Client: The target is RsfS, a ribosomal silencing factor from Gammaproteobacteria. The site mixes greasy strand and helix surfaces with charged side chains. How does an antibody cover the first without burying the second unpartnered?

Target: MNSKNIELSLVNELDNSKAHDVVTINVSKITSEMMSMIIATGNSTRHVRSVSMAITEFAKNQDIKVIGIEGQNSGEWVLIDLGDTVVHVMLSETRKLYDLEKLWSQPKSAS

Starting Fv: VH: EVQLVESGGGLVQPGGSLRLSCAASGYSIITYSMHWVRQAPGKGLEWVARVVPLIGPTSYNQKFKGRFTLSVDNSKNTAYLQMNSLRAEDTAVYYCARGNPDWWGQGTLVTVSS VL: DIQMTQSPSSLSASVGDRVTITCRSSQSLLDDFGFNQLHWYQQKPGKAPKLLIYTASNLGSGVPSRFSGSGSGTDFTLTISSLQPEDFATYFCSQSYDLPYTFGQGTKVEIK

A model of the two together, with the target as the first chain:
């Protein structure tokens, strides 16, 4: 499965799980493979964990290996490593504390 | 391919300071968590610190609280471990590692001796 | 902190032998997502650790199929089905369930 199709499917699953402010960032321009990061927001620690769990179940159903998970115990911020794509799900408070748009004031959309 | 290359190790006197570097290539360091893990000669592995470069939080093994500081320079794709007030028991090979960890550098030796 | 206890601390075996190493954690490593946050590493003298098994039972990239992992919760096993000369190394388990991440004390495998 190519990384663009996986990326779009993950965004769709995040939307189905009612995550909001979903943003996709291309974080590697050095390799021939697109490496992407998807950032999403949940309304509560329970919602962040629920969204994150839905992503891991989606990955399992698509035969996408879940290489790692971090932060799942607290639910304030969860990182899900899927290899070519890494998904970050976080609380609105956590996202506001770190100004992600300032970090990528001119983020590049890779085609 | 992913590569992690540590540097900055060497001989230092007790009470001294060193800054270790971990230069990454083949991926962007903001994507994954990054760790420092050390191994004293003939001993096991000891986790030192973790950073999540995307959002900036760092976590430290409390054993090193106040002496070691982890930072990231995203423009150089490099993480740093600032080590202050070094003691003889800090003598070890220091590895940087990505993820859980799933990818390790080759390590850099720090020797603290008078 | 989660304590990780390996057994045995060392062993000697012949090429072709089945080798089993156990790792016990002081609390369950099974997270709410159904993953055991337990990993196995191989370390040869003078080298960095290499990931063998992640999340208790998944083979790392490029790792020979003679290595396998099993277990859940607090009790985990690394198995080498047919020991090869290149498997002389020290093996570590680790947990990534909670900070600080911790490692077992290691198991040194010597080939007779």
């Amino acid at each position: 499965m190519n990384s663009k199709n996986i990326e779009l499917s993950l965004v769709n699953e995040l939307d189905n799980s009612k995550a909001h402010d979903v943003v996709t960032i291309n974080v590697s321009k050095i390799t021939s493979e697109m490496m992407s990061m998807i950032i999403a927001t949940g309304n509560s620690t329970r919602h962040v964990r629920s969204v994150s769990m839905a992503i891991t179940e989606f990955a399992k159903n698509q035969d996408i290996k879940v290489i790692g998970i971090e932060g799942q115990n607290s639910g304030e911020w969860v990182l899900i490593d899927l290899g070519d794509t890494v998904v970050h799900v976080m609380l609105s408070e956590t996202r506001k504390l770190y100004d992600l748009e300032k970090l990528w004031s001119q983020p590049k959309s890779a085609s | 391919e992913v590569q992690l290359v540590e540097s900055g190790g060497g001989l230092v006197q007790p009470g001294g300071s060193l800054r270790l570097s971990c230069a990454a290539s083949g991926y962007s360091i903001i994507t994954y968590s990054m760790h420092w893990v050390r191994q004293a000669p003939g001993k096991g592995l000891e986790w030192v610190a973790r950073v999540v470069p995307l959002i900036g939080p760092t976590s430290y093994n409390q054993k090193f609280k106040g002496r070691f500081t982890l930072s990231v320079d995203n423009s150089k794709n490099t993480a740093y471990l600032q080590m202050n007030s070094l003691r003889a028991e800090d003598t070890a090979v220091y590895y940087c590692a990505r993820g859980n960890p799933d990818w390790w550098g080759q390590g850099t030796l720090v020797t603290v001796s008078s | 902190d989660i304590q990780m206890t390996q057994s045995p601390s060392s062993l000697s075996a012949s090429v072709g032998d089945r080798v089993t190493i156990t790792c016990r954690s002081s609390q369950s490593l099974l997270d709410d997502f159904g993953f055991n946050q337990l990993h196995w590493y191989q370390q040869k003298p003078g080298k960095a650790p290499k990931l063998l098994i992640y999340t208790a039972s998944n083979l790392g990239s490029g790792v020979p199929s003679r290595f396998s992992g099993s277990g859940s919760g607090t009790d985990f096993t690394l198995t080498i089905s047919s020991l090869q000369p290149e498997d002389f190394a020290t093996y570590f388990c680790s947990q990534s369930y909670d900070l600080p991440y911790t490692f077992g004390q290691g198991t040194k495998v010597e080939i007779k």

Consultant: We can take it swap by swap, comparing each mutant with the template, the best design so far. Every structure and binding effect here is inferred by computation, not observed. Numbering runs sequentially along each chain.

Client: What does heavy-chain S33->T do?

Consultant: It is expected to hurt badly. This CDR-H1 serine hydrogen-bonds to target E70, and the mutant has no reliable pose. Threonine keeps the hydroxyl, so the contacts leave this unexplained.

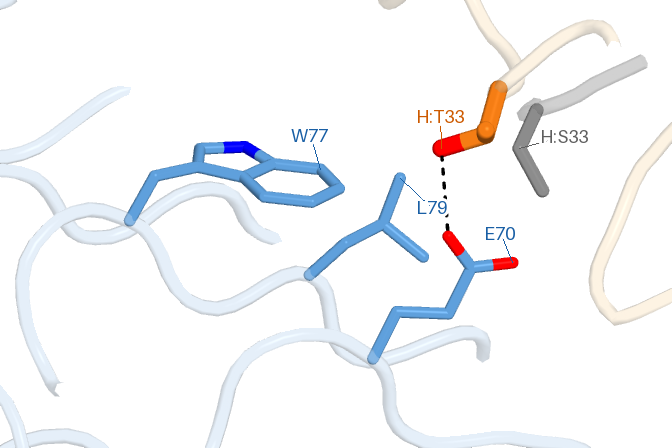
Heavy-chain S33->T near target E70, W77 and L79, with the old side chain gray, the new orange and target residues blue, as in all close-ups. These views use one predicted model apiece and draw its polar contacts as dashes; the text goes by what most predictions agree on, which may be fewer bonds.

Client: And light-chain F33->Q/F35->L/Y101->L?

Consultant: The modelled interface deteriorates sharply, with no dependable pose. In CDR-L1, F33 lies against target R49, S52, M53, T56, I69 and Q72, and F35 against T56, K60, V66 and I69. Y101, in CDR-L3, only grazes target E70. Losing broad aromatic coverage is a plausible cause, but the three swaps share the blame.

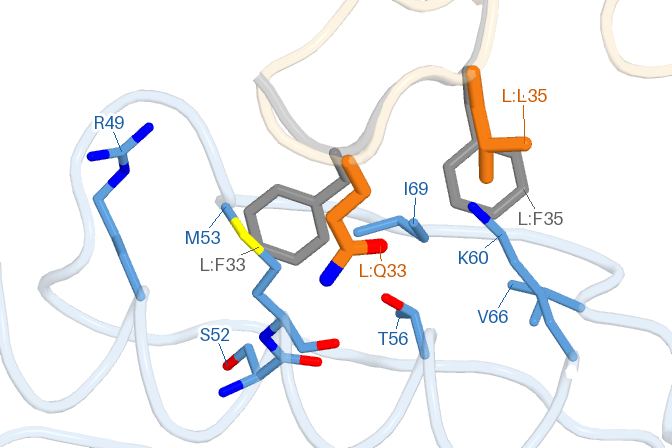
Light-chain F33->Q/F35->L, laid onto the template's pose, near target M53, T56, K60 and I69.

Client: What about heavy-chain S28->L?

Consultant: It is a better predicted binder and becomes the template. The CDR-H1 serine hardly reaches target V27, whereas leucine packs against target V27 and I30, probably burying more hydrophobic surface.

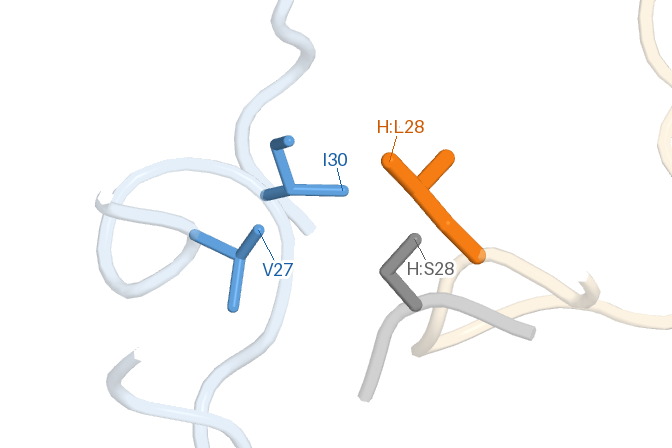
Heavy-chain S28->L beside target V27 and I30.

Client: Light-chain F33->N?

Consultant: Predicted affinity is far lower. The phenylalanine spreads across the target helix from R49 to T56, with a backbone hydrogen bond to K60; with asparagine, no trustworthy pose emerges. This swap stands alone, suggesting that a small amide cannot replace the ring's packing.

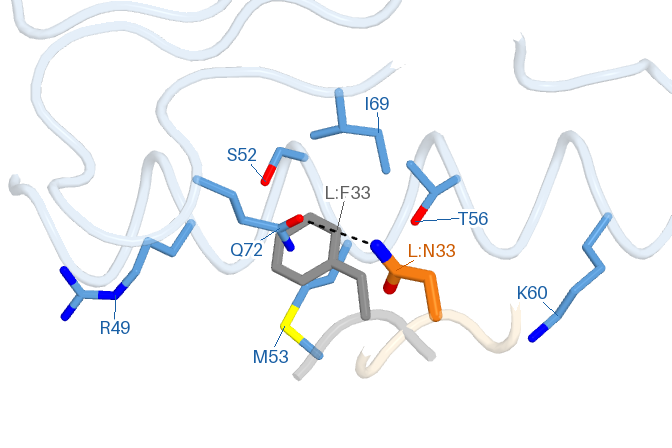
Light-chain F33->N near target R49, S52, M53, T56 and I69.

Client: How does heavy-chain L54->F fare?

Consultant: It is expected to hurt. This CDR-H2 leucine rests on target I39, H88 and Y98. Phenylalanine keeps Y98 and reaches W77, M90 and L100, but leaves I39 and H88, while heavy-chain T31 loses its backbone hydrogen bond to H88. The ring seems to trade a good seat on the strands for a poorer one.

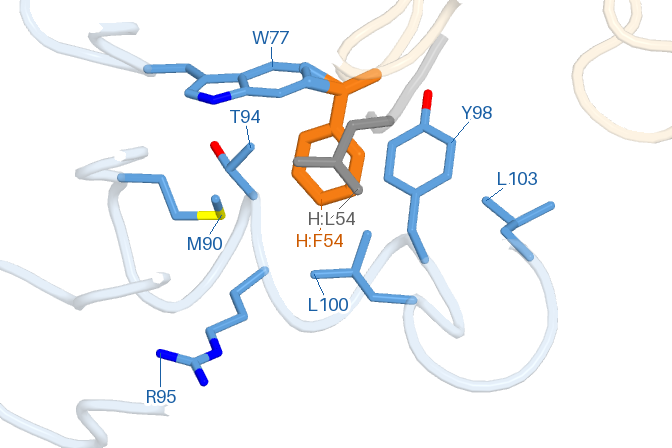
Heavy-chain L54->F among target W77, M90, Y98 and L100.

Client: Heavy-chain S33->R?

Consultant: It is a much poorer predicted binder, without a credible pose. Arginine could in principle turn serine's hydrogen bond to target E70 into a salt bridge, but heavy-chain R50 already supplies one, and there may be no room for another long cation.

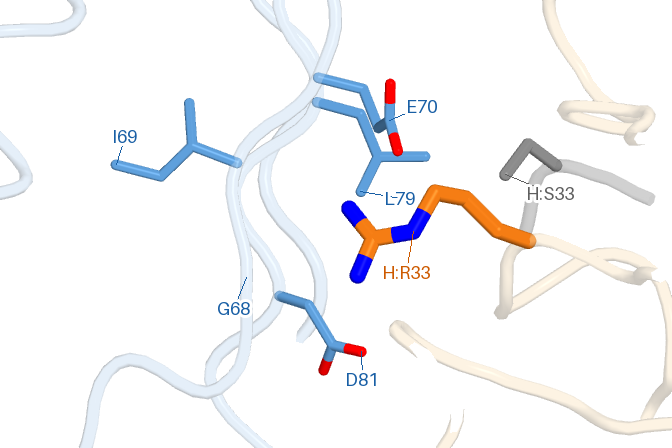
Heavy-chain S33->R near target E70, L79 and D81.

Client: And light-chain G34->E?

Consultant: Predicted affinity is about the same, so the template stays. Neither residue makes lasting target contact from this CDR-L1 position, so the added charge has no steady partner.

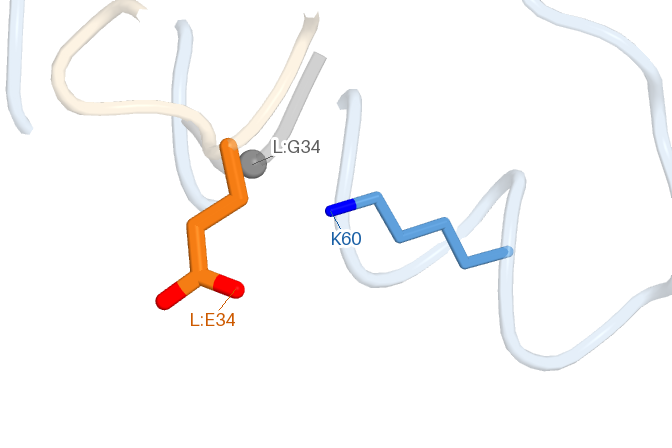
Light-chain G34->E near target K60.

Client: What happens with heavy-chain G56->L/light-chain F35->L?

Consultant: The modelled interface deteriorates. In CDR-H2, G56's backbone hydrogen bond to target Y98 gives way to leucine packing on W77. Light-chain L35 touches only target I69, where phenylalanine covers T56, K60 and V66. Heavy-chain L54 also slips off target I39 and H88. Either swap could be responsible.

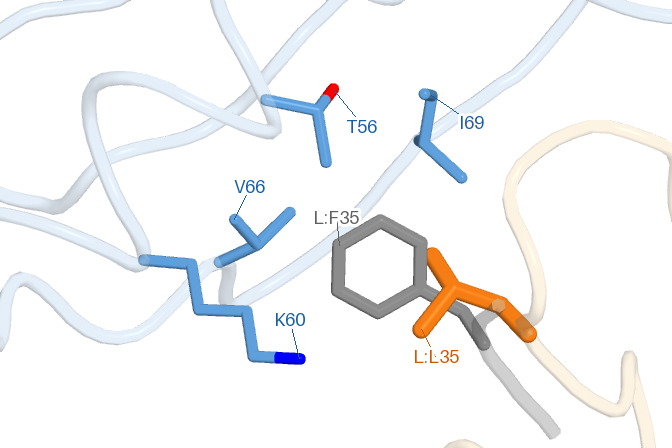
Light-chain F35->L near target T56, K60, V66 and I69.

Client: Heavy-chain P57->E/G99->L?

Consultant: The pair is expected to help, and both enter the template. In CDR-H3, glycine barely meets target E70, while leucine packs on L79 and D81; light-chain Y101 also gains a hydrogen bond to E70. In CDR-H2, E57 replaces a proline lacking steady contact and sits near target E76, a like charge. The new packing looks the likelier benefit, though neither swap is isolated.

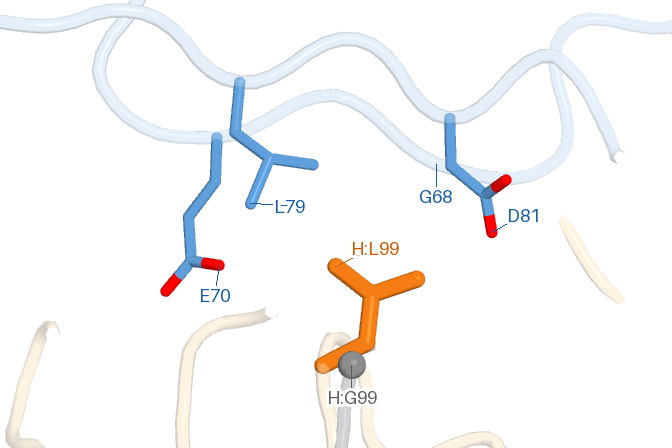
Heavy-chain G99->L near target E70, L79 and D81.

Client: What of heavy-chain D102->E/light-chain Y54->P?

Consultant: Predicted affinity is much lower. E102 escapes the CDR-H3 aspartate's like-charge encounter with target D81, but proline abandons the framework tyrosine's packing on target I67. Heavy-chain L99 also loses its packing, and light-chain F33 leaves target R49. Proline may distort the backbone, though the swaps cannot be separated.

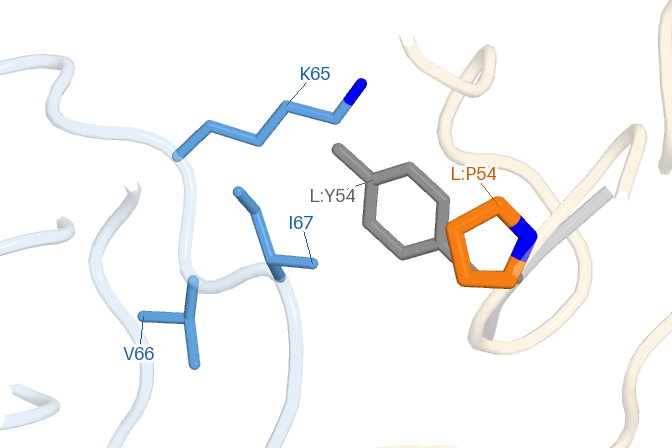
Light-chain Y54->P near target K65, V66 and I67.

Client: Heavy-chain Y27->L?

Consultant: The modelled interface is about as good as before, and the template stands. This CDR-H1 tyrosine merely brushes target T31; leucine brushes T31 and E33. Elsewhere, heavy-chain L28 gains target W104 while L99 loses target L79 and D81, so those shifts may cancel or matter little.

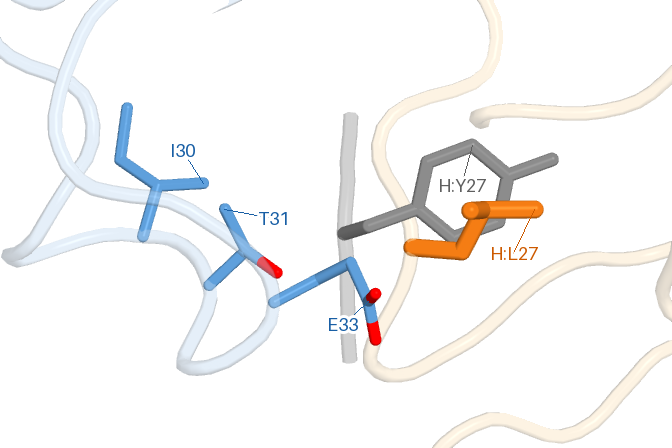
Heavy-chain Y27->L near target I30, T31 and E33.

Client: How about heavy-chain I30->F/L54->W/light-chain Y54->L?

Consultant: It is a far poorer predicted binder. Heavy-chain F30, in CDR-H1, trades faint contact with target M37 and H88 for W104. W54 keeps target H88 and adds W77, M90 and L100, but leaves I39. Light-chain L54 still covers target I67. As with phenylalanine at heavy-chain 54, T31's backbone bond to target H88 disappears. Bulk may displace the loops, though no single swap can be blamed.

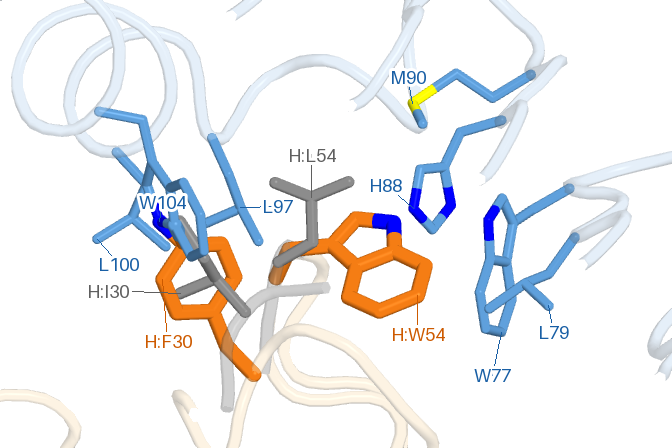
Heavy-chain I30->F/L54->W among target W77, H88, M90, L100 and W104.

Client: And heavy-chain T31->I/S33->T/light-chain D32->S?

Consultant: The modelled interface improves, and all three join the template. I31 keeps threonine's contacts with target M34, M37 and H88 and adds V27 and V86, a patch suited to a hydrocarbon side chain. T33 keeps the hydrogen bond to target E70 and now packs on E70 and W77. Light-chain S32, in CDR-L1, gives up a salt bridge to target R49 and only skims M53. Heavy-chain L99 loses its packing. Credit is shared, and since S33->T alone is expected to hurt the starting design badly, its effect apparently depends on context.

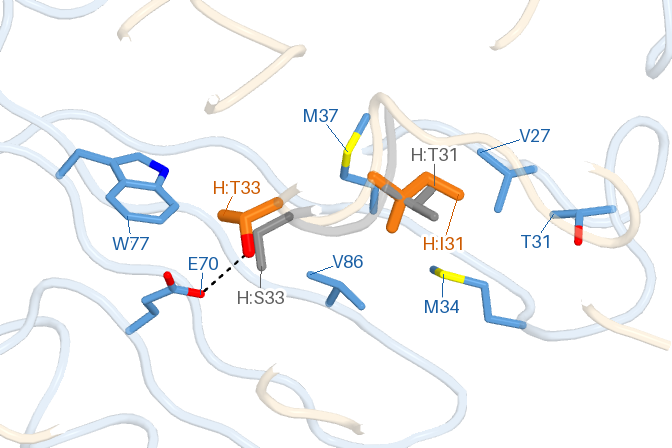
Heavy-chain T31->I/S33->T near target V27, M34, M37, E70, W77 and V86.

Client: Heavy-chain Y32->R?

Consultant: Predicted affinity is essentially unchanged, so tyrosine stays. Both CDR-H1 residues pack on target V86, and arginine adds salt bridges to E33 and D81 and a hydrogen bond to G83's backbone. The cost of stripping water from those charges may offset the gain.

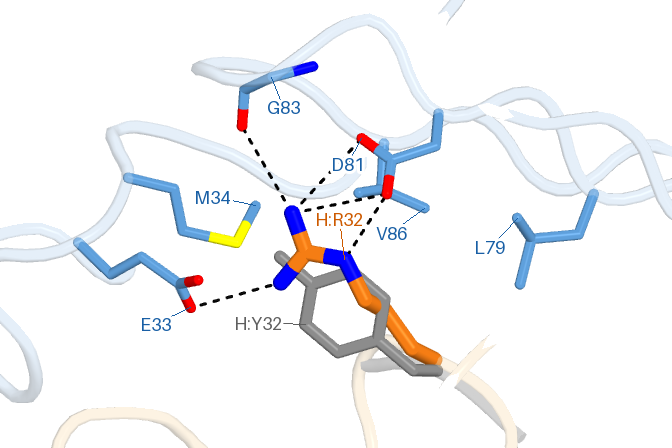
Heavy-chain Y32->R near target E33, D81, G83 and V86.

Client: What does heavy-chain I31->Y do?

Consultant: It is expected to hurt greatly. Tyrosine keeps target V27, M37 and the backbone bond to H88, but exchanges M34 and V86 for M35. Neighbouring heavy-chain I30 loses target Y98 and L100. The ring is probably too large for a spot that accommodates threonine or isoleucine.

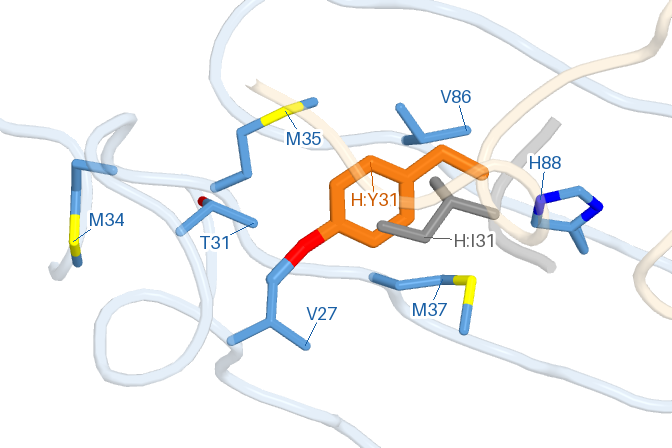
Heavy-chain I31->Y among target V27, M34, M35, M37 and V86.

Client: Heavy-chain Y32->D/T33->I/light-chain Y54->F?

Consultant: This mutant is a poorer predicted binder. D32 leaves target V86 for L79 and brings a like charge near D81. I33 retains packing and adds target L79, but cannot hydrogen-bond to E70, and heavy-chain H35 loses its bond there too. Light-chain F54 keeps target I67 and adds K65. Repulsion and a less well partnered E70 are plausible causes, neither isolated.

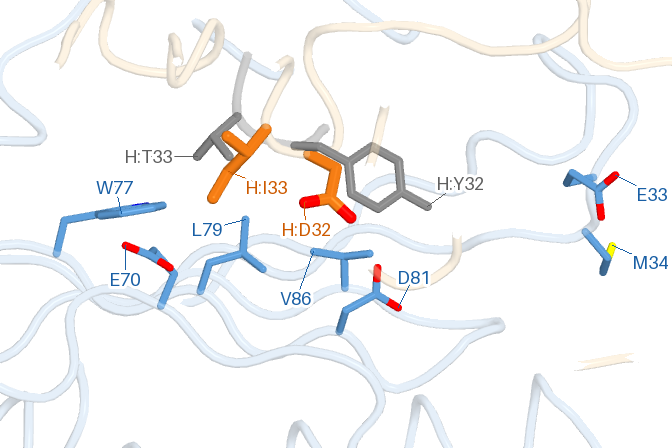
Heavy-chain Y32->D/T33->I near target E70, W77, L79, D81 and V86.

Client: Which design comes out best overall?

Consultant: The one carrying heavy-chain S28->L/T31->I/S33->T/P57->E/G99->L and light-chain D32->S. It is a far better predicted binder than the start, with a confidently modelled interface.

Final Fv: VH: EVQLVESGGGLVQPGGSLRLSCAASGYLIIIYTMHWVRQAPGKGLEWVARVVPLIGETSYNQKFKGRFTLSVDNSKNTAYLQMNSLRAEDTAVYYCARLNPDWWGQGTLVTVSS VL: DIQMTQSPSSLSASVGDRVTITCRSSQSLLDSFGFNQLHWYQQKPGKAPKLLIYTASNLGSGVPSRFSGSGSGTDFTLTISSLQPEDFATYFCSQSYDLPYTFGQGTKVEIK

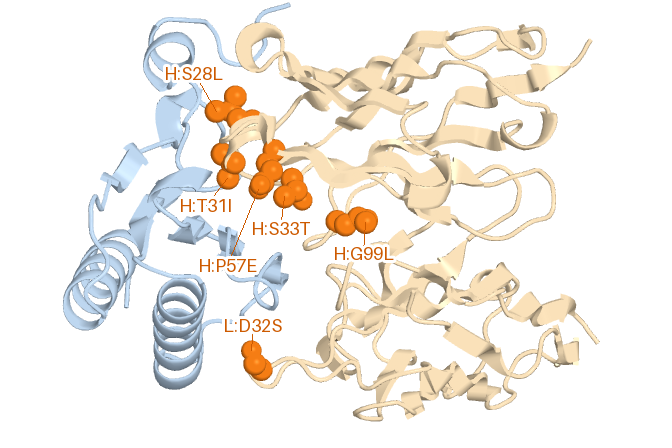
The final complex, with the target pale blue, the binder pale orange and side chains that differ from the start as orange spheres.

Client: So what does this target want from a binder?

Consultant: The predictions favor aliphatic side chains on the heavy chain: leucine at 28 against target I30, isoleucine at 31 against V27, M34, M37 and V86, and leucine at 54 against I39 and H88. On the light chain, they favor phenylalanine at 33 across the target helix and, less conclusively, at 35. Target E70 is best left with polar partners: a small hydroxyl residue at heavy-chain 33, alongside heavy-chain H35 and R50 and light-chain Y101.

They argue against rings at heavy-chain 31 and 54, arginine at heavy-chain 33 and amides at light-chain 33. On evidence from combined swaps only, they also disfavor an acid at heavy-chain 32 and proline at light-chain 54. Extra salt bridges bring no automatic predicted gain here; well-fitted hydrophobic packing around a partnered E70 appears to matter more.